Student: How does a small binder grip a site that mixes oily side chains, charges of both signs and exposed backbone?

Tutor: That is the problem on PdxA, the 4-hydroxythreonine-4-phosphate dehydrogenase from Flavobacteriales. All structures and binding changes here are computed by a model, with nothing measured in a lab.

Student: The target sequence is: MAKIKVGISIGDLNGIGMEVIIKTFLDNRVMELCTPIIFGGAKTSSYHRQALEIKDFSFNIINKIKDINIKRANLLNCWNEEVEIKFGEPSETAGKYAFKSLEKVTDALKNKEVNVLVTAPISKANIQKNQSAFIGHTEYLGQQFDGDPLMIMLSDAMRIAFVTGHIPLSEVANSLSEKKILSKIEQLSKTLIQDFGISKPKIAVIGLNPHAGEDGMLGTEEKEIILPAIKKAKQKDILAFGPYSADSFFTKENLQNFDGVLAMYHDQGLTPFKTLSFSEGVNYTAGLSIVRTSPVHGTAYDIAGKNCADEKSFRNAVYMACEIYRKREEYKALTSNPLLKLSTK

The starting 90-residue minibinder is: MSLEEFEELLEEAIEELRRRYRERGEEEEFEEYEEIAERLLEGPTLEEFFRKVSSFGFRGTDRESVAKLARLAERFLYLKVLRIKRELRR

Computed backbone of the complex, before any changes:
Amino acid sequence: MAKIKVGISIGDLNGIGMEVIIKTFLDNRVMELCTPIIFGGAKTSSYHRQALEIKDFSFNIINKIKDINIKRANLLNCWNEEVEIKFGEPSETAGKYAFKSLEKVTDALKNKEVNVLVTAPISKANIQKNQSAFIGHTEYLGQQFDGDPLMIMLSDAMRIAFVTGHIPLSEVANSLSEKKILSKIEQLSKTLIQDFGISKPKIAVIGLNPHAGEDGMLGTEEKEIILPAIKKAKQKDILAFGPYSADSFFTKENLQNFDGVLAMYHDQGLTPFKTLSFSEGVNYTAGLSIVRTSPVHGTAYDIAGKNCADEKSFRNAVYMACEIYRKREEYKALTSNPLLKLSTK
Amino acid sequence: MSLEEFEELLEEAIEELRRRYRERGEEEEFEEYEEIAERLLEGPTLEEFFRKVSSFGFRGTDRESVAKLARLAERFLYLKVLRIKRELRR
Repeated sequence: MAKIKVGISIGDLNGIGMEVIIKTFLDNRVMELCTPIIFGGAKTSSYHRQALEIKDFSFNIINKIKDINIKRANLLNCWNEEVEIKFGEPSETAGKYAFKSLEKVTDALKNKEVNVLVTAPISKANIQKNQSAFIGHTEYLGQQFDGDPLMIMLSDAMRIAFVTGHIPLSEVANSLSEKKILSKIEQLSKTLIQDFGISKPKIAVIGLNPHAGEDGMLGTEEKEIILPAIKKAKQKDILAFGPYSADSFFTKENLQNFDGVLAMYHDQGLTPFKTLSFSEGVNYTAGLSIVRTSPVHGTAYDIAGKNCADEKSFRNAVYMACEIYRKREEYKALTSNPLLKLSTK
Repeated sequence: MSLEEFEELLEEAIEELRRRYRERGEEEEFEEYEEIAERLLEGPTLEEFFRKVSSFGFRGTDRESVAKLARLAERFLYLKVLRIKRELRR
């Protein structure tokens, strides 16, 4: 069985992306689980390694993916020129090469030359200086691949998804509907089954209002849209439960009873997630035809070049991408039916 | 691994799966799968499942292989039930 090829974009050159990449692959045991392919530049990576004073590590430098070594961390040359690096500073140059790395690994993913994508952190502002239409990783990948993306934050403590994204709190209540909530329950259930290999996944749905509306005294959305969405999910054989009060739900005991959690808005779920999972969390972009993970931290300019970045979130993103890929391949194998393909007429 | 060795492993895996459901107090939930589980031991269905999972690597009837196949069998049974329920829904 061929090892999973992990395509890695290096992110912003002036941040901690290359540092956490190098620190992850210093441990040779990682290459027992996957074959990493870093999309960057040999001179760029050498500069980062030297600035970090890391002496016992080298990439296998390649110019074509066919030349990978399955037992080493490979670096594909996406550029040959020496590029100026200014740790901790925004720059147009950092953005230009962050985008080039992302573009090249995305092309490799389209051509099935890598199996999964792990993205190091970027600065949207830096990239936009040369790519004014660029919004972010999720939007870029959504334009390149089929599917409807769903952000899921992952840790040993929980898998949590969100009904609403980055919108003002004043707009959250008005943006909710029974249909939207049901759609997110269905997306999360599908992800837990396909990407995590969970049979009969149990989903906890968090209420919008304090005390889950307290029988309508503190809001009506729980009765009018959330509970009806939960009931419709149950009619579709989805084990969805709630709505639960956000102020009491996020305990170890409660979380152990569920495979996934659906929050109504960003900070409702992300606050307990970061409290319980901070340095070890993974950001997963579910719902696309490809597997993409990322660490939960940003570029961390304030510590760039100081050799103090923690690689745990990036390392976990690599492991999770591989595990999700395996579970998707299992799903495909278990649900394929040669007779159905032959009889689709 | 041969089909005969796989069948022995699968019999152990199904019994392991039944034991886990019983320990969780969920034996009635396993009864939902029981007819489908029995069909996994039939010739055509056994061969189909064997082909689907043959690449997943098994080292005979050791504890790790039994546990792995039990997980795969549970997943396969669940997906079959889900498909059947979807086909019956209007």

What does S55Y do, where binder Ser55 in helix 3 grazes the target's Met1?

Tutor: Predicted affinity is much lower, and the model cannot place the binder reliably. There may be no room for a ring.

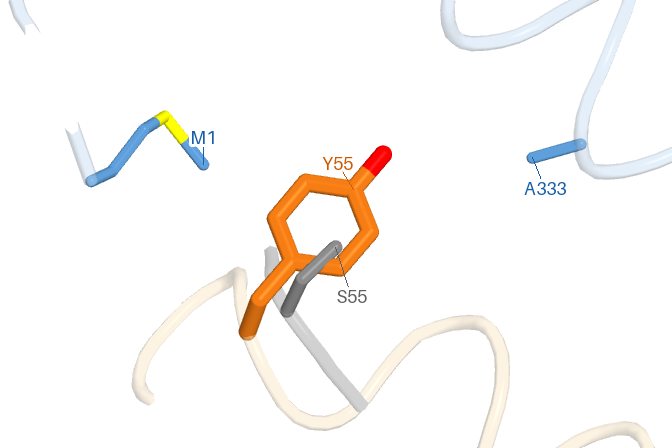
S55Y overlaid on the earlier pose near target Met1 and Ala333, with the old side chain gray, the new one orange and target residues blue. In every panel, a dashed line is a polar contact in that particular model; some don't hold up in repeat predictions, and the text doesn't count them.

Student: And Y78Q? Binder Tyr78, in helix 4, lies against target Ile193, Ser199 and Lys200.

Tutor: It is predicted to be deleterious. Glutamine hydrogen-bonds to Ser199 but leaves the other two, suggesting that the ring's broad surface is worth more than that bond.

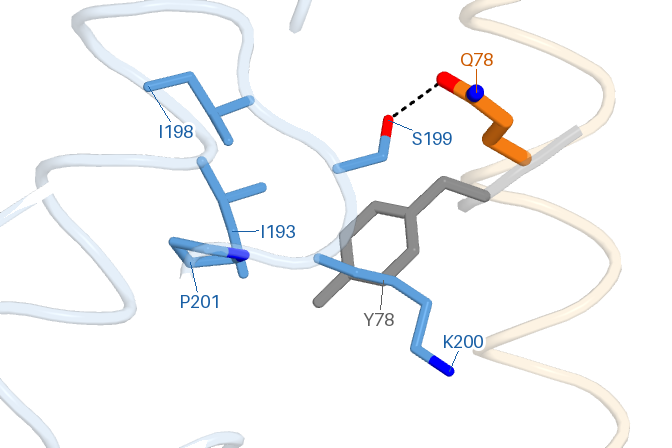
Y78Q beside target Ile193, Ser199 and Lys200.

Student: What about K52E+R89E? Binder Lys52 touches target Ala333 and Leu334 and hydrogen-bonds to the backbone of Leu334 and Ser336. Binder Arg89 touches target Lys236 and forms a salt bridge with Asp237.

Tutor: Binding is less likely, by the model. Glu52 keeps only Ala333, and Glu89 faces Asp237's like charge. Either reversal could be responsible.

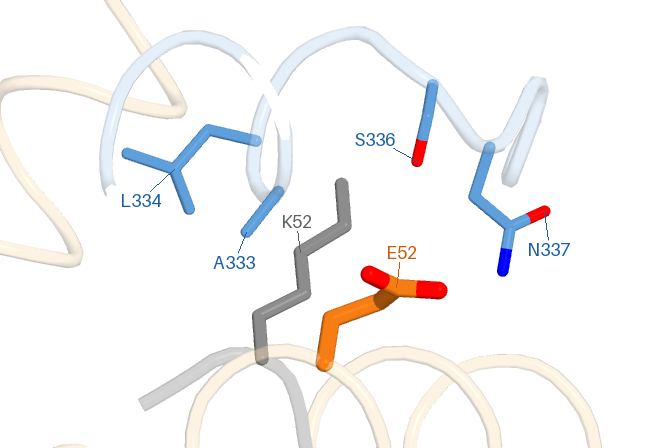
K52E near target Ala333, Leu334 and Ser336.

Student: Next is R75H+Y78L. Binder Arg75, in helix 4, hydrogen-bonds to the target backbone at Ile193, Gln194 and Lys327, pairs with Glu330 and touches Gly197, Tyr331 and Leu334. Tyr78 still covers Ile193, Ser199 and Lys200.

Tutor: Predicted affinity falls sharply, with no dependable pose. Histidine probably cannot span arginine's network, but the ring at 78 goes too, so the effects are inseparable.

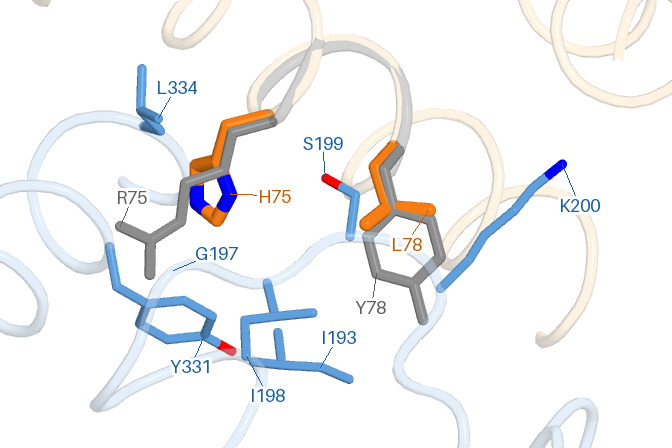
R75H+Y78L overlaid on the earlier pose near target Ile193, Lys200 and Tyr331.

Student: How does L79V fare? Binder Leu79, in helix 4, rests against target Tyr331 and Thr335.

Tutor: It is predicted to be strongly deleterious, and the placement becomes uncertain. Valine may be too short to reach those residues.

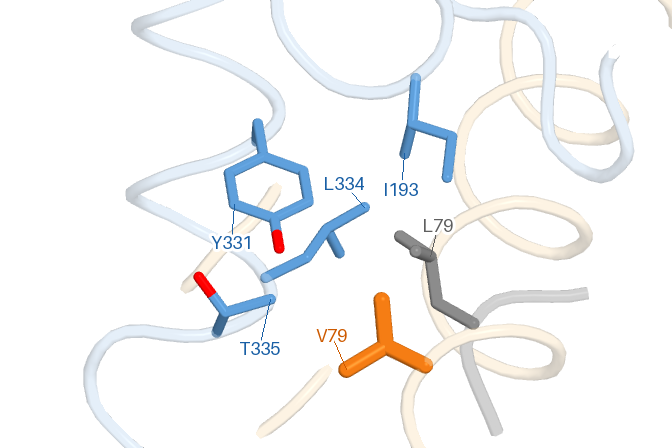
L79V near target Tyr331, Leu334 and Thr335.

Student: And Y33M+E74L? Binder Tyr33, in helix 2, just brushes target Lys200, and Glu74, in helix 4, brushes Ser199.

Tutor: The model finds binding far less likely and settles on no pose. Such faint contacts don't explain the loss.

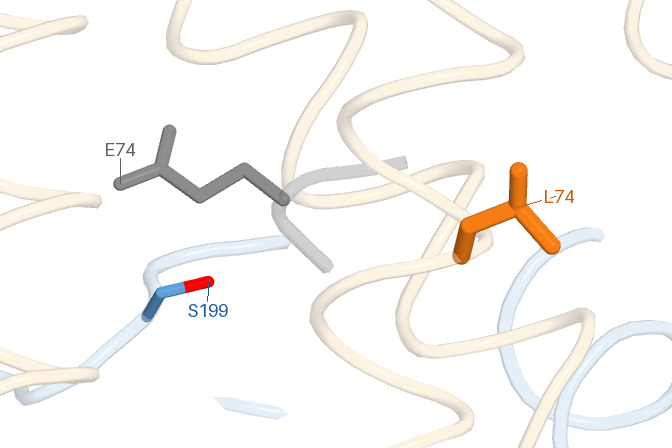
E74L overlaid on the earlier pose beside target Ser199.

Student: What of E48N+F76Y? Binder Glu48, in helix 3, has no lasting target contact, while Phe76, in helix 4, meets target Leu334.

Tutor: Predicted affinity is higher, making this the running best. Tyr76 keeps Leu334 and Asn48 grazes target Pro338. These contacts hardly explain the gain, and neither edit can take the credit alone.

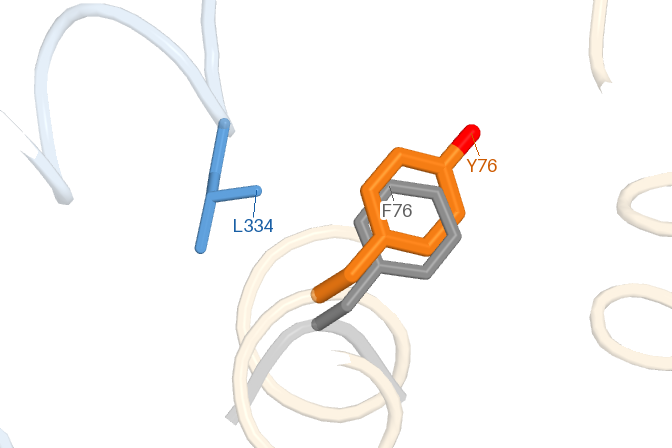
F76Y beside target Leu334.

Student: On that design, what does P44E do? Binder Pro44, in helix 3, makes no regular target contact.

Tutor: Predicted affinity is lower. Glu44 skims target Leu339, while binder Phe49, Tyr78 and Arg89 each lose a contact. Replacing proline may shift the helix.

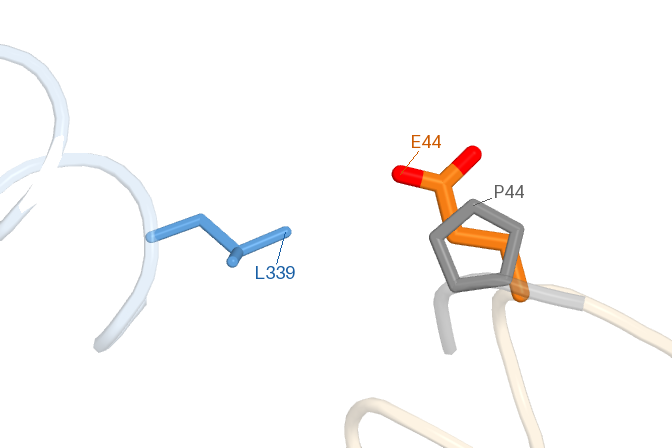
P44E near target Leu339.

Student: And Y76H, where binder Tyr76 sits against target Leu334?

Tutor: Binding is much less likely, by the model, although histidine still touches Leu334. Its smaller, more polar ring presumably suits leucine less well than phenylalanine or tyrosine does.

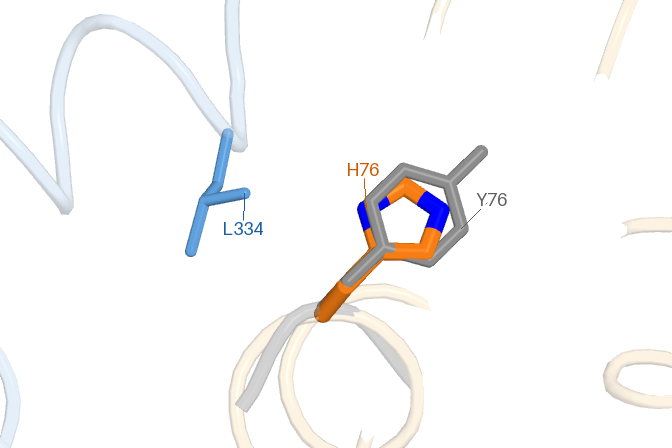
Y76H beside target Leu334.

Student: What about R75I+Y78W? Binder Arg75 holds its backbone bonds and Glu330 bridge. Tyr78 has its earlier partners and now hydrogen-bonds to target Lys200's backbone.

Tutor: The pair is predicted to be highly deleterious, leaving no trustworthy pose. Isoleucine cannot supply arginine's polar bonds and tryptophan may crowd the loop, though this round isolates neither.

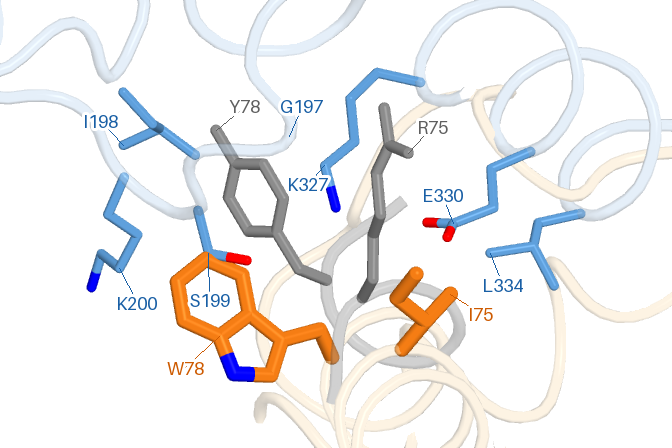
R75I+Y78W overlaid on the earlier pose near target Lys200, Lys327 and Glu330.

Student: And T45F? Binder Thr45, in helix 3, has no persistent target partner.

Tutor: It is predicted to be beneficial and joins the running best. Phe45 has no steady partner either. Binder Lys52 moves a backbone bond from target Ala333 to Leu334, and binder Glu29 and Phe49 lose contacts, none of which explains the gain.

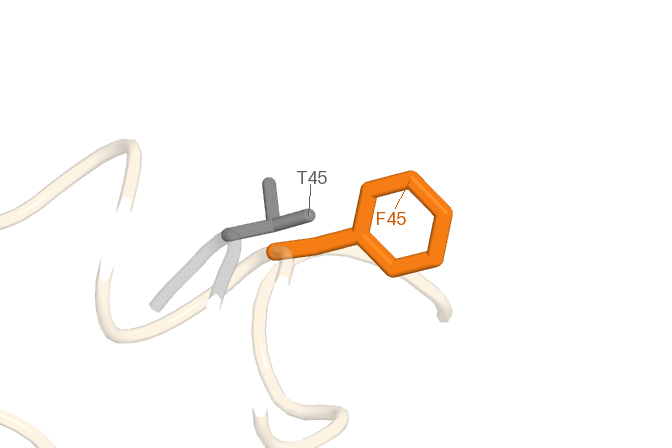
T45F, with no target residue close enough to draw.

Student: How about L79V+K85R? Binder Leu79 now touches target Tyr331, Leu334 and Thr335, and Lys85, in helix 4, grazes Asp237.

Tutor: Predicted affinity drops steeply. Arg85 bridges to Asp237, but Val79 only skims Tyr331 and Thr335. Since valine alone was also costly, lost packing is the likely cause.

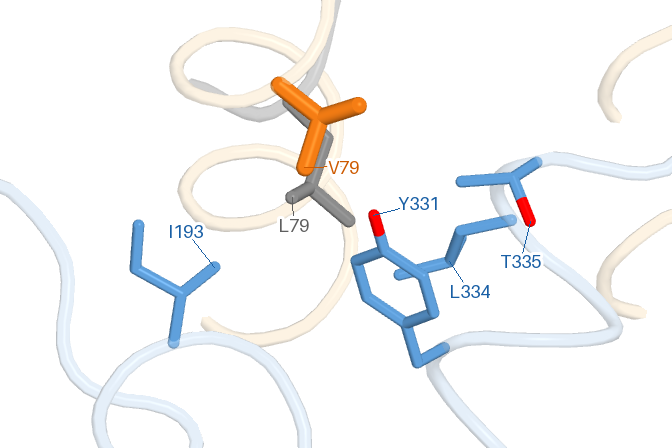
L79V near target Ile193, Tyr331 and Thr335.

Student: And P44R+L79I, with binder Pro44 lacking a partner and Leu79 against those same three residues?

Tutor: The pair is predicted to be neutral, so the running best stands. Arg44 brushes target Leu339, and Ile79 keeps all three contacts. Isoleucine branches like valine, so size seems to matter more than branching here.

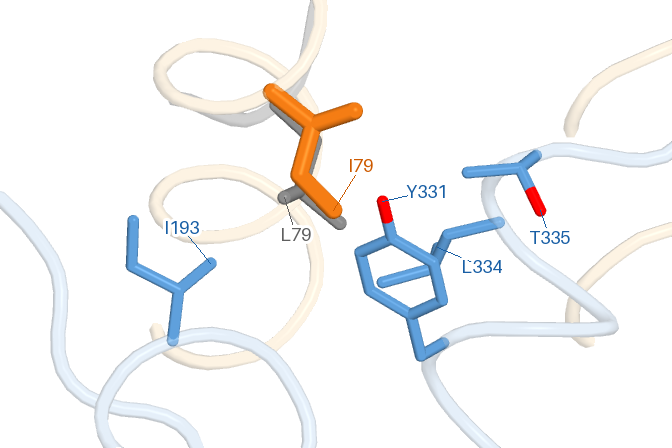
L79I near target Tyr331, Leu334 and Thr335.

Student: What does F56L do? Binder Phe56, in helix 3, contacts target Met1, Glu330 and Ala333.

Tutor: Binding is more likely, by the model, and the edit is kept. Leu56 gives up Met1 but retains the other two, while binder Lys52's bond returns to Ala333. The smaller side chain may fit this helix face more comfortably.

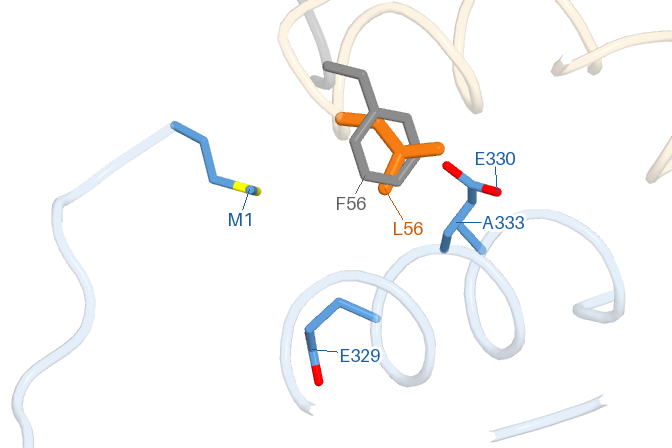
F56L near target Met1, Glu330 and Ala333.

Student: And R89A, where binder Arg89, late in helix 4, touches target Lys236 and pairs with Asp237?

Tutor: Predicted affinity is about unchanged, so the running best keeps arginine. Alanine loses both contacts, but binder Lys85 takes over the Asp237 bridge, perhaps compensating.

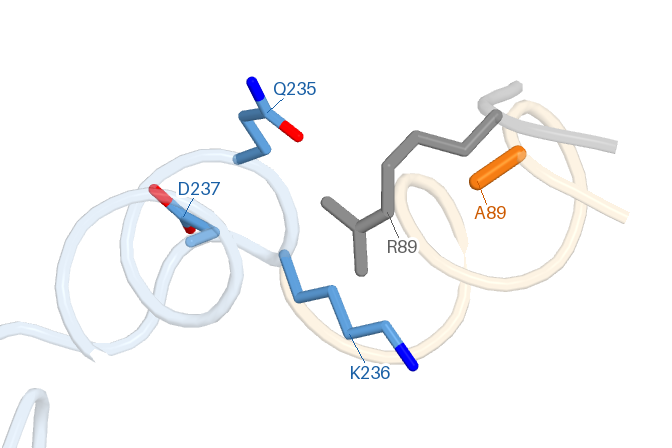
R89A near target Lys236 and Asp237.

Student: What about L72R+L79I? Binder Leu72, in helix 4, leans on target Glu330, and Leu79 on Tyr331 and Thr335.

Tutor: Predicted affinity is far lower, and no reliable pose emerges. Ile79 was tolerated in another pairing, so suspicion falls on Arg72, which might crowd binder Arg71 and Arg75, both already paired with Glu330.

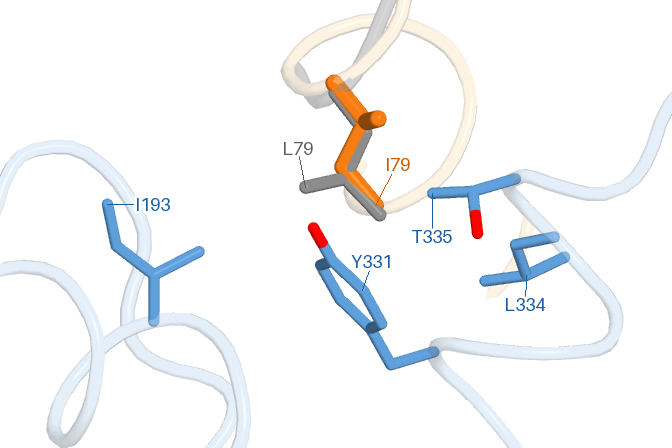
L79I overlaid on the earlier pose near target Tyr331 and Thr335.

Student: Which design is best overall?

Tutor: The one carrying T45F+E48N+F56L+F76Y, with a confidently modelled interface and much higher predicted affinity than the start: MSLEEFEELLEEAIEELRRRYRERGEEEEFEEYEEIAERLLEGPFLENFFRKVSSLGFRGTDRESVAKLARLAERYLYLKVLRIKRELRR

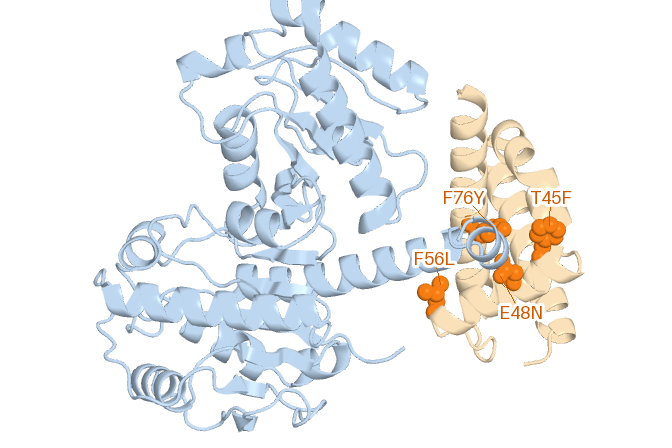
The final complex, with the target pale blue, the binder pale orange and side chains that differ from the start as orange spheres.

Student: So what does this target want from a binder?

Tutor: The predictions favor an interface centred on helix 4. Arg75 reaches three target backbone sites and Glu330, though it was never changed alone. Around it, they favor tyrosine at 78 against Ile193, Ser199 and Lys200, tyrosine or phenylalanine at 76 against Leu334, a leucine-sized hydrophobe at 79 against Tyr331 and Thr335, and probably leucine at 72.

In helix 3, they favor leucine at 56, phenylalanine at 45 for unclear reasons, and probably lysine at 52 for the target backbone. Arg89 looks dispensable with Lys85 nearby. They disfavor tyrosine at 55, glutamate at 44, histidine at 76, glutamine at 78, valine at 79, and acids at 52 and 89 together.